# A helical minibinder against bovine adenovirus E1B small T-antigen

The target is the E1B protein, small T-antigen, of bovine adenovirus 2. The site is a mostly helical surface with both charged and nonpolar side chains, and the 93-residue binder meets it chiefly through its first helix.

Target sequence: MDLSLQLCEQLSSLPQLRRVIYYATNRASWWSRTFFGGRLANLVYTIKVEEAESLQELFNEDEGFWQMFGSGRTLGYESKIVPWLDFSTPGRATASLSLLAYIVDCLDKQSELSSDFILDAVCGPVCYKLKMLLSLQKLQGHLSGSSVGSTCHSREETD

Starting binder: DEIEEIFEEAHKLTAKFYIRIAKAEVKNKDPEDKKKALFEIFKDYVDKAFKILEKMQKEVDKSGDEEEKKKFESYLDNFEYELLFYIFILFFN

Predicted structure:
Amino acid sequence: MDLSLQLCEQLSSLPQLRRVIYYATNRASWWSRTFFGGRLANLVYTIKVEEAESLQELFNEDEGFWQMFGSGRTLGYESKIVPWLDFSTPGRATASLSLLAYIVDCLDKQSELSSDFILDAVCGPVCYKLKMLLSLQKLQGHLSGSSVGSTCHSREETD
Amino acid sequence: DEIEEIFEEAHKLTAKFYIRIAKAEVKNKDPEDKKKALFEIFKDYVDKAFKILEKMQKEVDKSGDEEEKKKFESYLDNFEYELLFYIFILFFN
């Protein structure tokens, strides 16, 4: 059984994805994260914290992104960020989730958007993407009789 | 569980590496600057990944559960493949 497939199936549930992101953000207290967050959310939180500088620099020249998202306009996130997310391996999925948790923390600091709106706006498009990826993997398995996926690379960014 | 902790460490290393590659791709417009930045990232990854690969191999070799062993051997093979790919990039760039 493919570990990345198991992760994608879990995260394709919006309540499950929201839960992981909630516990990986500064919204959760350290004790609630430790005792109720689970291994994945704690790992995602750790990566977000340890790579905060790198995550910040990914958006350093995209100041307009934060202004638009903070005003409730999510098209840039859906068109430029969501296609960039990579769930092909557990490590890449963890990196993608850390980016999402970072975005939530930034919006919590920079906007007056409600907490529920932010989580739904960040997680909803990702759940849709994951459901589409799972559907494609099932179709590919039917057509080929074997998986022909590469484990070493996926595109970092899509147009 | 020690096996899960080592595999989580591997996931952590891969996640950090991917974030840093993404940053290098976005911030470096000149092909030569991008190449230099990626080379340093790949070098750091390879150095750390060998240490984790040794730990993973030891834990897989110690496991007595055939189903658990098969599960971790699949992940170990994928991780080793990614490591060899980045070693190849280092020697041919």
């Amino acid at each position: 059984m493919d570990l990345s497939l198991q992760l994608c199936e879990q995260l394709s549930s919006l309540p499950q994805l929201r839960r992981v992101i909630y516990y990986a953000t500064n919204r959760a207290s350290w004790w609630s994260r430790t005792f109720f967050g689970g291994r994945l959310a704690n790992l995602v939180y750790t990566i977000k914290v340890e790579e905060a500088e790198s995550l910040q620099e990914l958006f350093n020249e995209d100041e307009g992104f934060w202004q638009m998202f903070g005003s409730g306009r999510t098209l840039g996130y859906e068109s430029k960020i969501v296609p960039w997310l990579d769930f092909s391996t557990p490590g890449r999925a963890t990196a993608s989730l850390s980016l999402l948790a970072y975005i939530v923390d930034c919006l919590d600091k920079q906007s007056e958007l409600s907490s529920d709106f932010i989580l739904d706006a960040v997680c909803g498009p990702v759940c849709y993407k994951l459901k589409m990826l799972l559907s494609l993997q099932k179709l590919q398995g039917h057509l080929s009789g074997s998986s022909v996926g590469s484990t070493c690379h996926s595109r970092e960014e899509t147009d | 569980d020690e096996i899960e902790e080592i595999f989580e460490e591997a996931h952590k290393l891969t996640a950090k590496f991917y974030i840093r590659i993404a940053k290098a791709e976005v911030k470096n417009k000149d092909p030569e600057d991008k190449k230099k930045a990626l080379f340093e990232i790949f070098k750091d990854y390879v150095d750390k990944a060998f240490k984790i690969l040794e730990k993973m191999q030891k834990e897989v070799d110690k496991s007595g559960d055939e189903e658990e062993k098969k599960k971790f051997e699949s992940y170990l093979d994928n991780f080793e493949y990614e490591l060899l790919f980045y070693i190849f990039i280092l020697f041919f760039n």

All structures and binding effects here are model predictions, and none is an experimental finding. Each mutant is built from the parent sequence, meaning the best design up to that point, and every change is in the binder.

## The first helix and its surroundings

K23->V replaces a lysine that lies against target S54 and E57 and forms a salt bridge with the latter. Applied to this binder, the change is predicted to benefit binding, and it is carried forward. Valine keeps both neighbours and adds target L58, so a compact nonpolar contact seems to be worth more here than the ion pair.

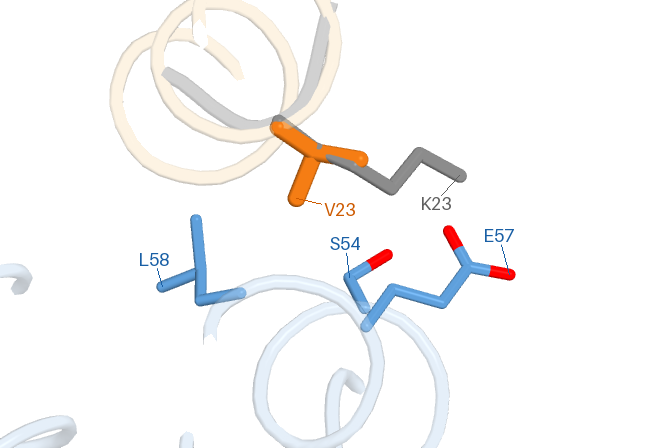
K23->V beside target S54, E57 and L58, with the old side chain gray, the new one orange and target residues blue. Dashes in these pictures mark polar contacts in a single prediction; the text counts only contacts that most of the models share.

A15->S/Y18->Q alters an alanine nestled against target I47, T94 and A95, and a tyrosine hydrogen-bonded to target R92. Judged against the parent sequence, the mutant's predicted hold is far looser. No reliable binding pose emerges. A hydroxyl in a largely nonpolar spot could be costly, as could losing the aromatic ring.

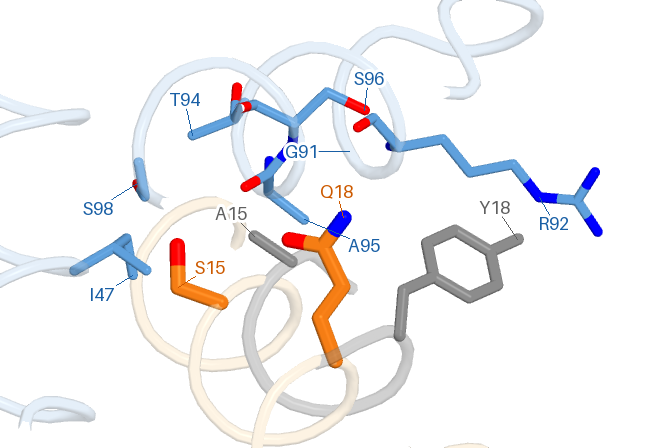
A15->S/Y18->Q laid onto the parent's pose, near target I47, R92, T94 and A95.

E5->A/S74->G changes residues in the first and third helices, neither in steady contact with the target. The modelled complex is likely looser than the parent's. Neither replacement makes contact, while binder Y18 trades its hydrogen bond to target R92 for other packing. Glycine may weaken the third helix, but the contacts give no clear explanation.

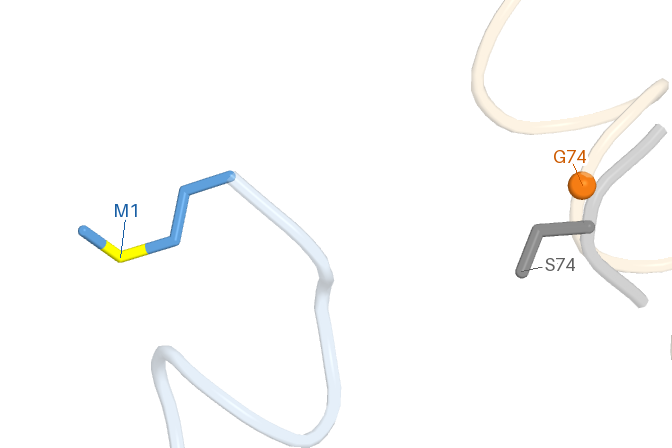
S74->G near target M1.

## Around target R39 and the binder's third helix

E8->D/H11->N shortens an acid paired with target R39 and replaces a histidine resting on target P90. This mutant is predicted to be the stronger binder and becomes the parent sequence. D8 keeps the salt bridge, and N11 touches target L43 as well as P90. Binder K71 reaches target L3, although binder K12 loses its bridge to target E50. The shorter side chains may let the helix seat better, but their contributions cannot be separated.

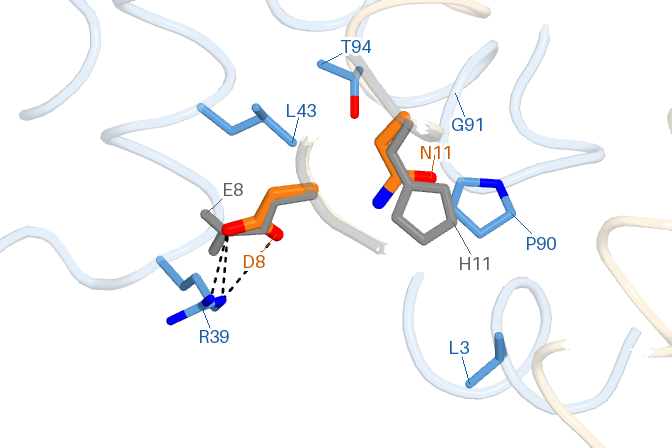
E8->D/H11->N among target R39, L43 and P90.

D8->E/K12->E lengthens that acid again and reverses the charge of a lysine lying across target L43 and I47. Affinity is estimated to be close to that of the parent sequence, which stays in place. E8 still pairs with R39, and E12 keeps the packing despite nearing the like charge of target E50. The reversal may be tolerated partly because this parent has no bridge from K12 to lose.

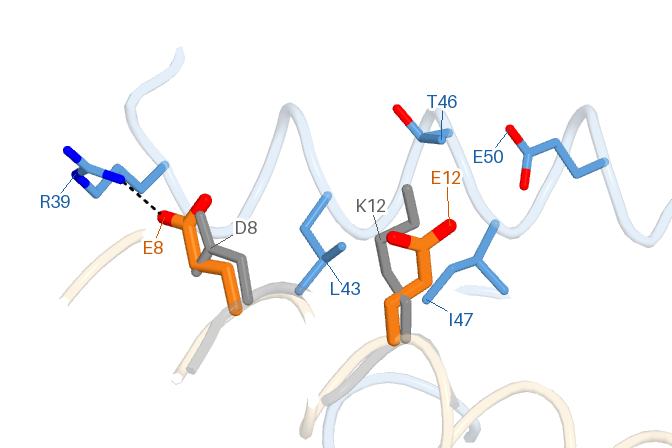
D8->E/K12->E beside target R39, L43, I47 and E50.

Y86->Q replaces a third-helix tyrosine with no lasting target contact. The change is predicted to be detrimental to binding. Glutamine makes no steady contact either; elsewhere, binder K12 regains target E50 and binder K16 leaves target I47. These shifts do not explain the result, though the ring may support the binder's fold.

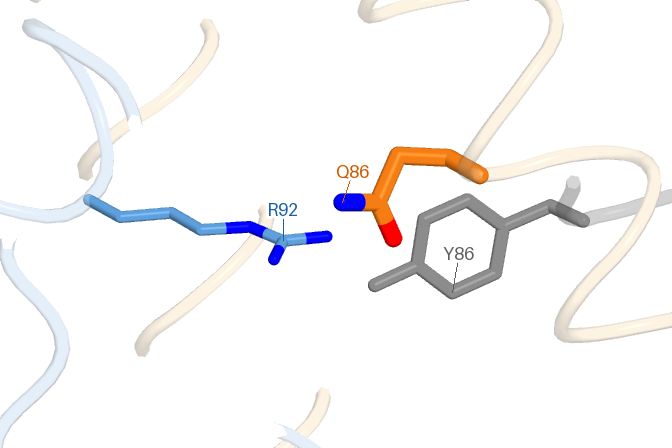
Y86->Q near target R92, with the old binder laid onto the new pose.

E5->D/F85->Y shortens an acid that only grazes target R39 and adds a hydroxyl to a third-helix ring with no steady contact. The mutant's predicted hold is firmer, and both changes are kept. D5 joins D8 in a salt bridge with R39, binder K12 pairs with target E50, and binder Y75 meets target L3. The added pairing with the arginine is a plausible cause, although Y85 could help indirectly.

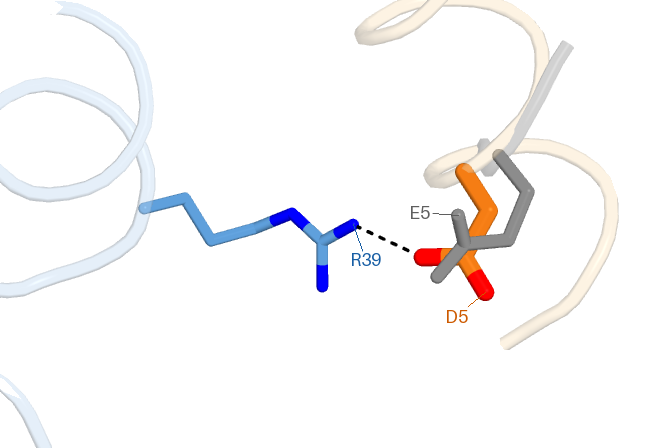
E5->D beside target R39.

## Along the helix face and its flanks

A15->K/V23->I enlarges both the alanine against target I47, T94 and A95 and the valine against target S54, E57 and L58. The complex is predicted to be far looser than the parent's. The model cannot place this binder reliably. Isoleucine adds only one carbon, so the likelier problem is a long, charged lysine in the space an alanine fills.

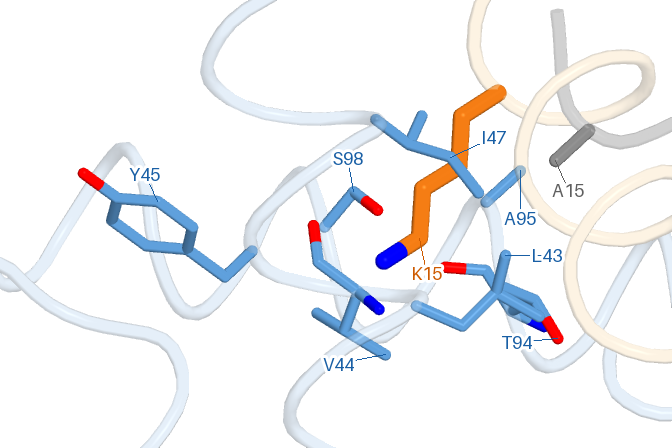
A15->K laid onto the parent's pose, among target L43, I47, T94 and A95.

E4->L/K12->E replaces an acid that brushes target R39 and the lysine on target L43 and I47, now bridged to target E50. This mutant is expected to be the weaker binder. L4 gains packing and a backbone hydrogen bond with R39, but E12 turns attraction to E50 into likely repulsion. Binder K71 and N78 also lose their contacts with target L3 and T89. Charge reversal may cost more when there is a bridge to break, although the accompanying change differs too.

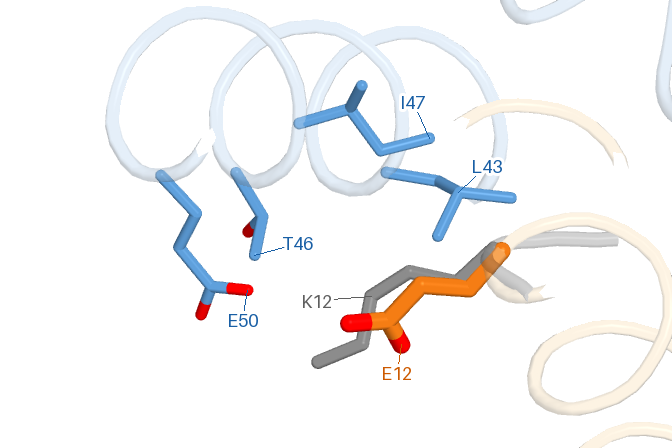
K12->E beside target L43, T46, I47 and E50.

V26->Q/I89->K changes a valine just within reach of target L58 and a third-helix isoleucine with no steady target contact. Estimated affinity falls below that of the parent sequence. Q26 lies against L58 and hydrogen-bonds to its backbone, while binder N78 loses target T89. K89 finds no partner and may disturb the binder's own nonpolar packing, offsetting any gain at position 26.

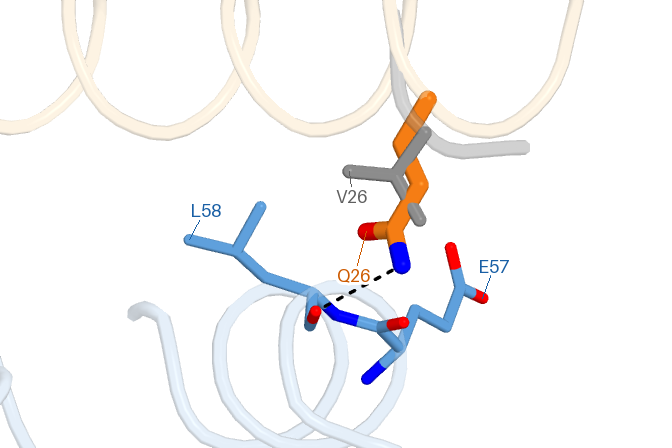
V26->Q beside target E57 and L58.

D8->N/S74->A removes the charge from an aspartate bridged to target R39 and the hydroxyl from a serine that skims target L3. Together, the changes are predicted to be highly detrimental. N8 only brushes target R39 and L43, and A74 hardly reaches target M1. Asparagine is nearly the same shape as aspartate, which points to the lost charge as the likely cause.

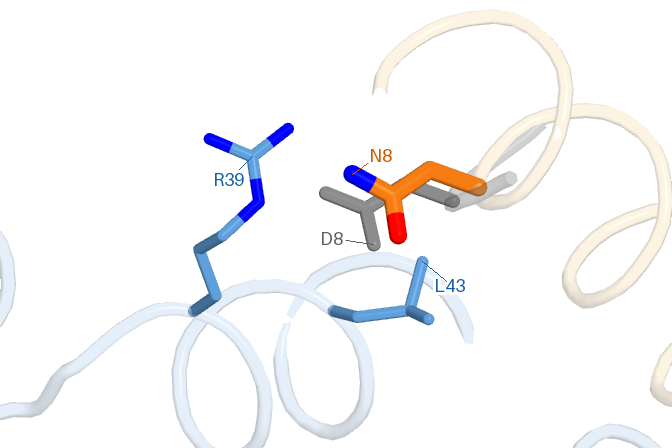
D8->N beside target R39 and L43.

Y18->N/Y81->K replaces two tyrosines, the first now only glancing off target A95 and the second without steady target contact. The predicted hold is much looser than the parent's. N18 hydrogen-bonds to R155 near the target's C terminus, and K81 finds no partner. Lost contacts hardly account for a drop this large; the rings may instead help keep the binder's helices in position.

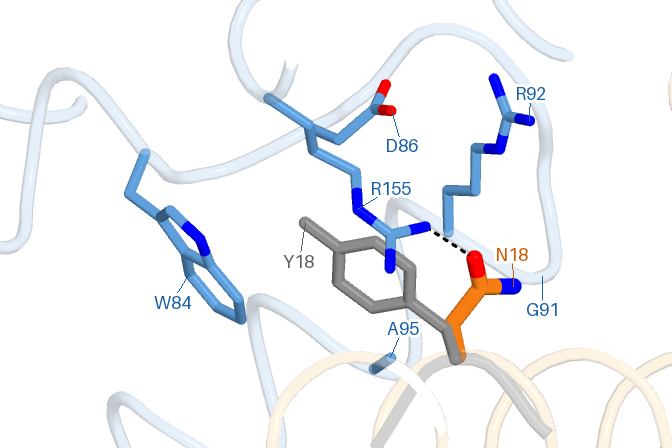
Y18->N among target W84, R92, A95 and R155.

A22->M/N78->D changes an alanine at the fringe of target L58 and an asparagine resting on T89 in a target loop. The modelled complex is likely looser than the parent's. M22 reaches target L58 and W84, but D78 has no stable contact. Losing the loop contact may outweigh the added nonpolar surface, or methionine may itself fit poorly.

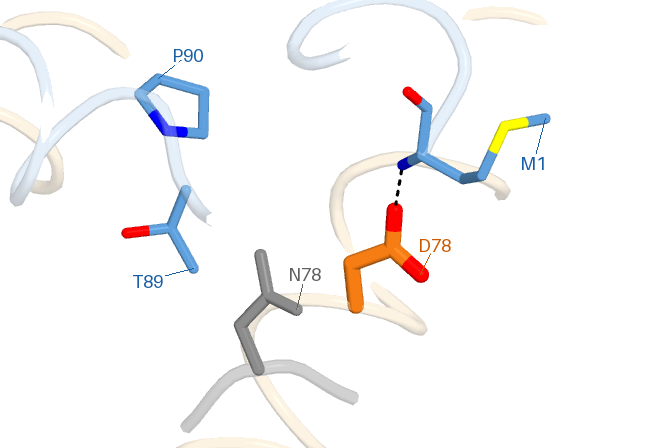
N78->D near target M1, T89 and P90.

## From target R39 to the I47 patch

D5->E/D8->Q alters both aspartates that form salt bridges with target R39. This mutant is predicted to be by far the weaker binder. E5 loses steady contact, Q8 merely lies against the arginine, and binder Y75 leaves target L3. Since earlier designs accommodate glutamate at both positions, the missing charge at position 8 is the stronger suspect.

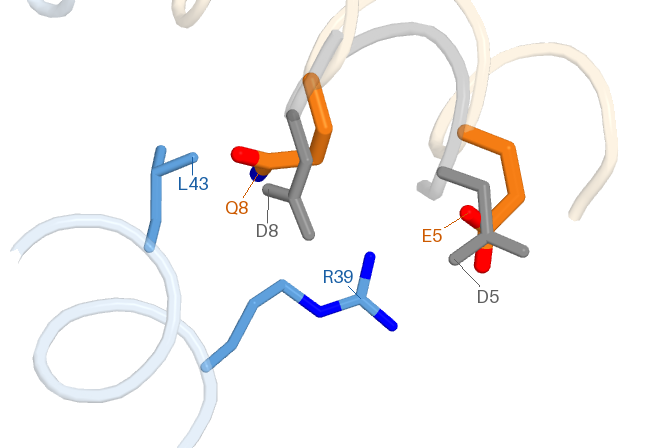
D5->E/D8->Q near target R39 and L43.

K12->P/V23->Y replaces the lysine spanning target L43, I47 and E50 and the valine against target S54, E57 and L58. Affinity is estimated to be far below the parent's. No dependable pose is found. Proline lacks the backbone hydrogen a helix needs and could kink the main binding helix, while tyrosine may crowd the far end.

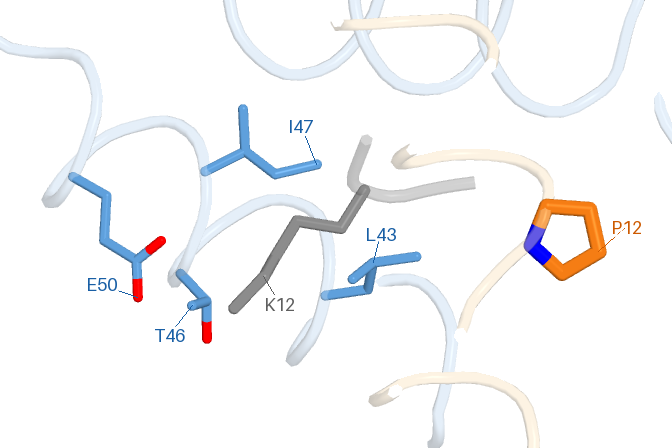
K12->P laid onto the parent's pose, beside target L43, I47 and E50.

D5->W/A15->N changes an acid paired with target R39 and the alanine against target I47, T94 and A95. These changes are predicted to harm binding severely. The binder's placement becomes uncertain. Tryptophan cannot form the salt bridge, and asparagine probably brings too much size and polarity to the alanine's niche.

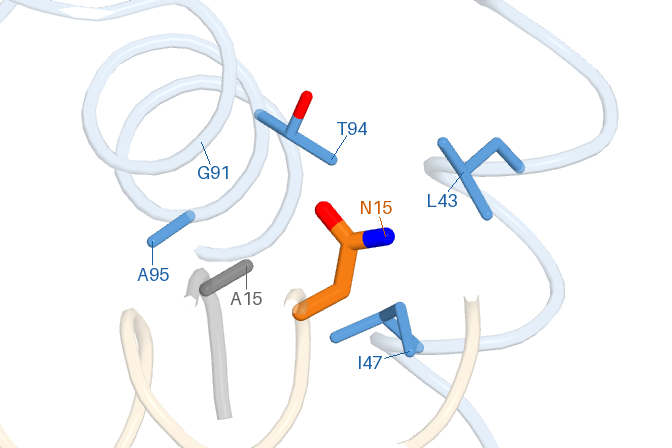
A15->N among target L43, I47, T94 and A95.

A15->F/Y85->M changes the same alanine, along with a third-helix tyrosine that has no steady target contact. Judged against the parent sequence, the predicted hold is far looser. Here too, the model settles on no reliable pose. Phenylalanine is nonpolar, so the result suggests that bulk is a problem at position 15, although M85 may contribute.

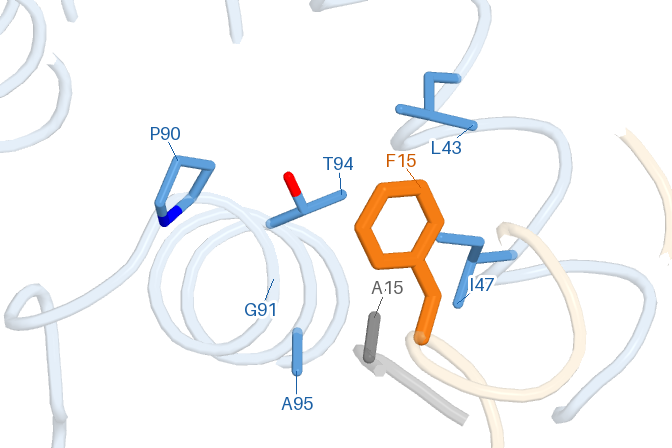
A15->F among target L43, I47, P90, T94 and A95.

## The interface as a whole

The best design carries E5->D/E8->D/H11->N/K23->V/F85->Y. It is predicted to bind far better than the starting binder, and its interface is modelled with confidence.

Final binder: DEIEDIFDEANKLTAKFYIRIAVAEVKNKDPEDKKKALFEIFKDYVDKAFKILEKMQKEVDKSGDEEEKKKFESYLDNFEYELLYYIFILFFN

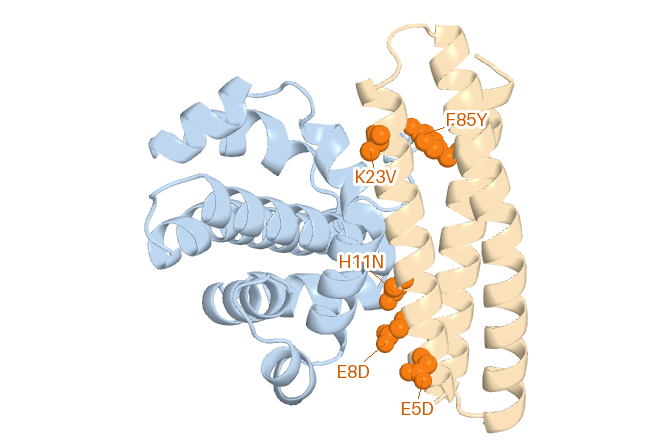
The whole final complex, with the target pale blue, the binder pale orange and side chains that differ from the start as orange spheres.

The predictions favor an unbroken first helix with a small, nonpolar centre. Binder A15 fits against target I47, T94 and A95, flanked by T14 on target G91 and I19 on target E51, L55 and A95. Every mutant with serine, lysine, asparagine or phenylalanine at position 15 loses a reliable pose. Each also has a second change, but the recurrence argues for keeping alanine.

Around that centre, the predictions favor complementary charges. Target R39 is best served by aspartates at binder positions 5 and 8, with glutamate tolerated at 8 and neutral amides there best avoided. Binder K12, K16 and R20 answer target E50 and E51, though the evidence for needing lysine at 12 is mixed, and 16 and 20 are untested. Asparagine at 11 suits target P90. At 23, valine beside target L58 is the one gain traced to a single change.

The binder's third helix adds K71 and Y75 on target L3, N78 on target T89, and E82 paired with target R92. The predictions favor preserving these contacts and the large side chains at binder positions 18, 81, 85, 86 and 89, even where they make little target contact. Proline or glycine within the helices is best avoided, as is gaining a contact at the edge by giving up one already in place.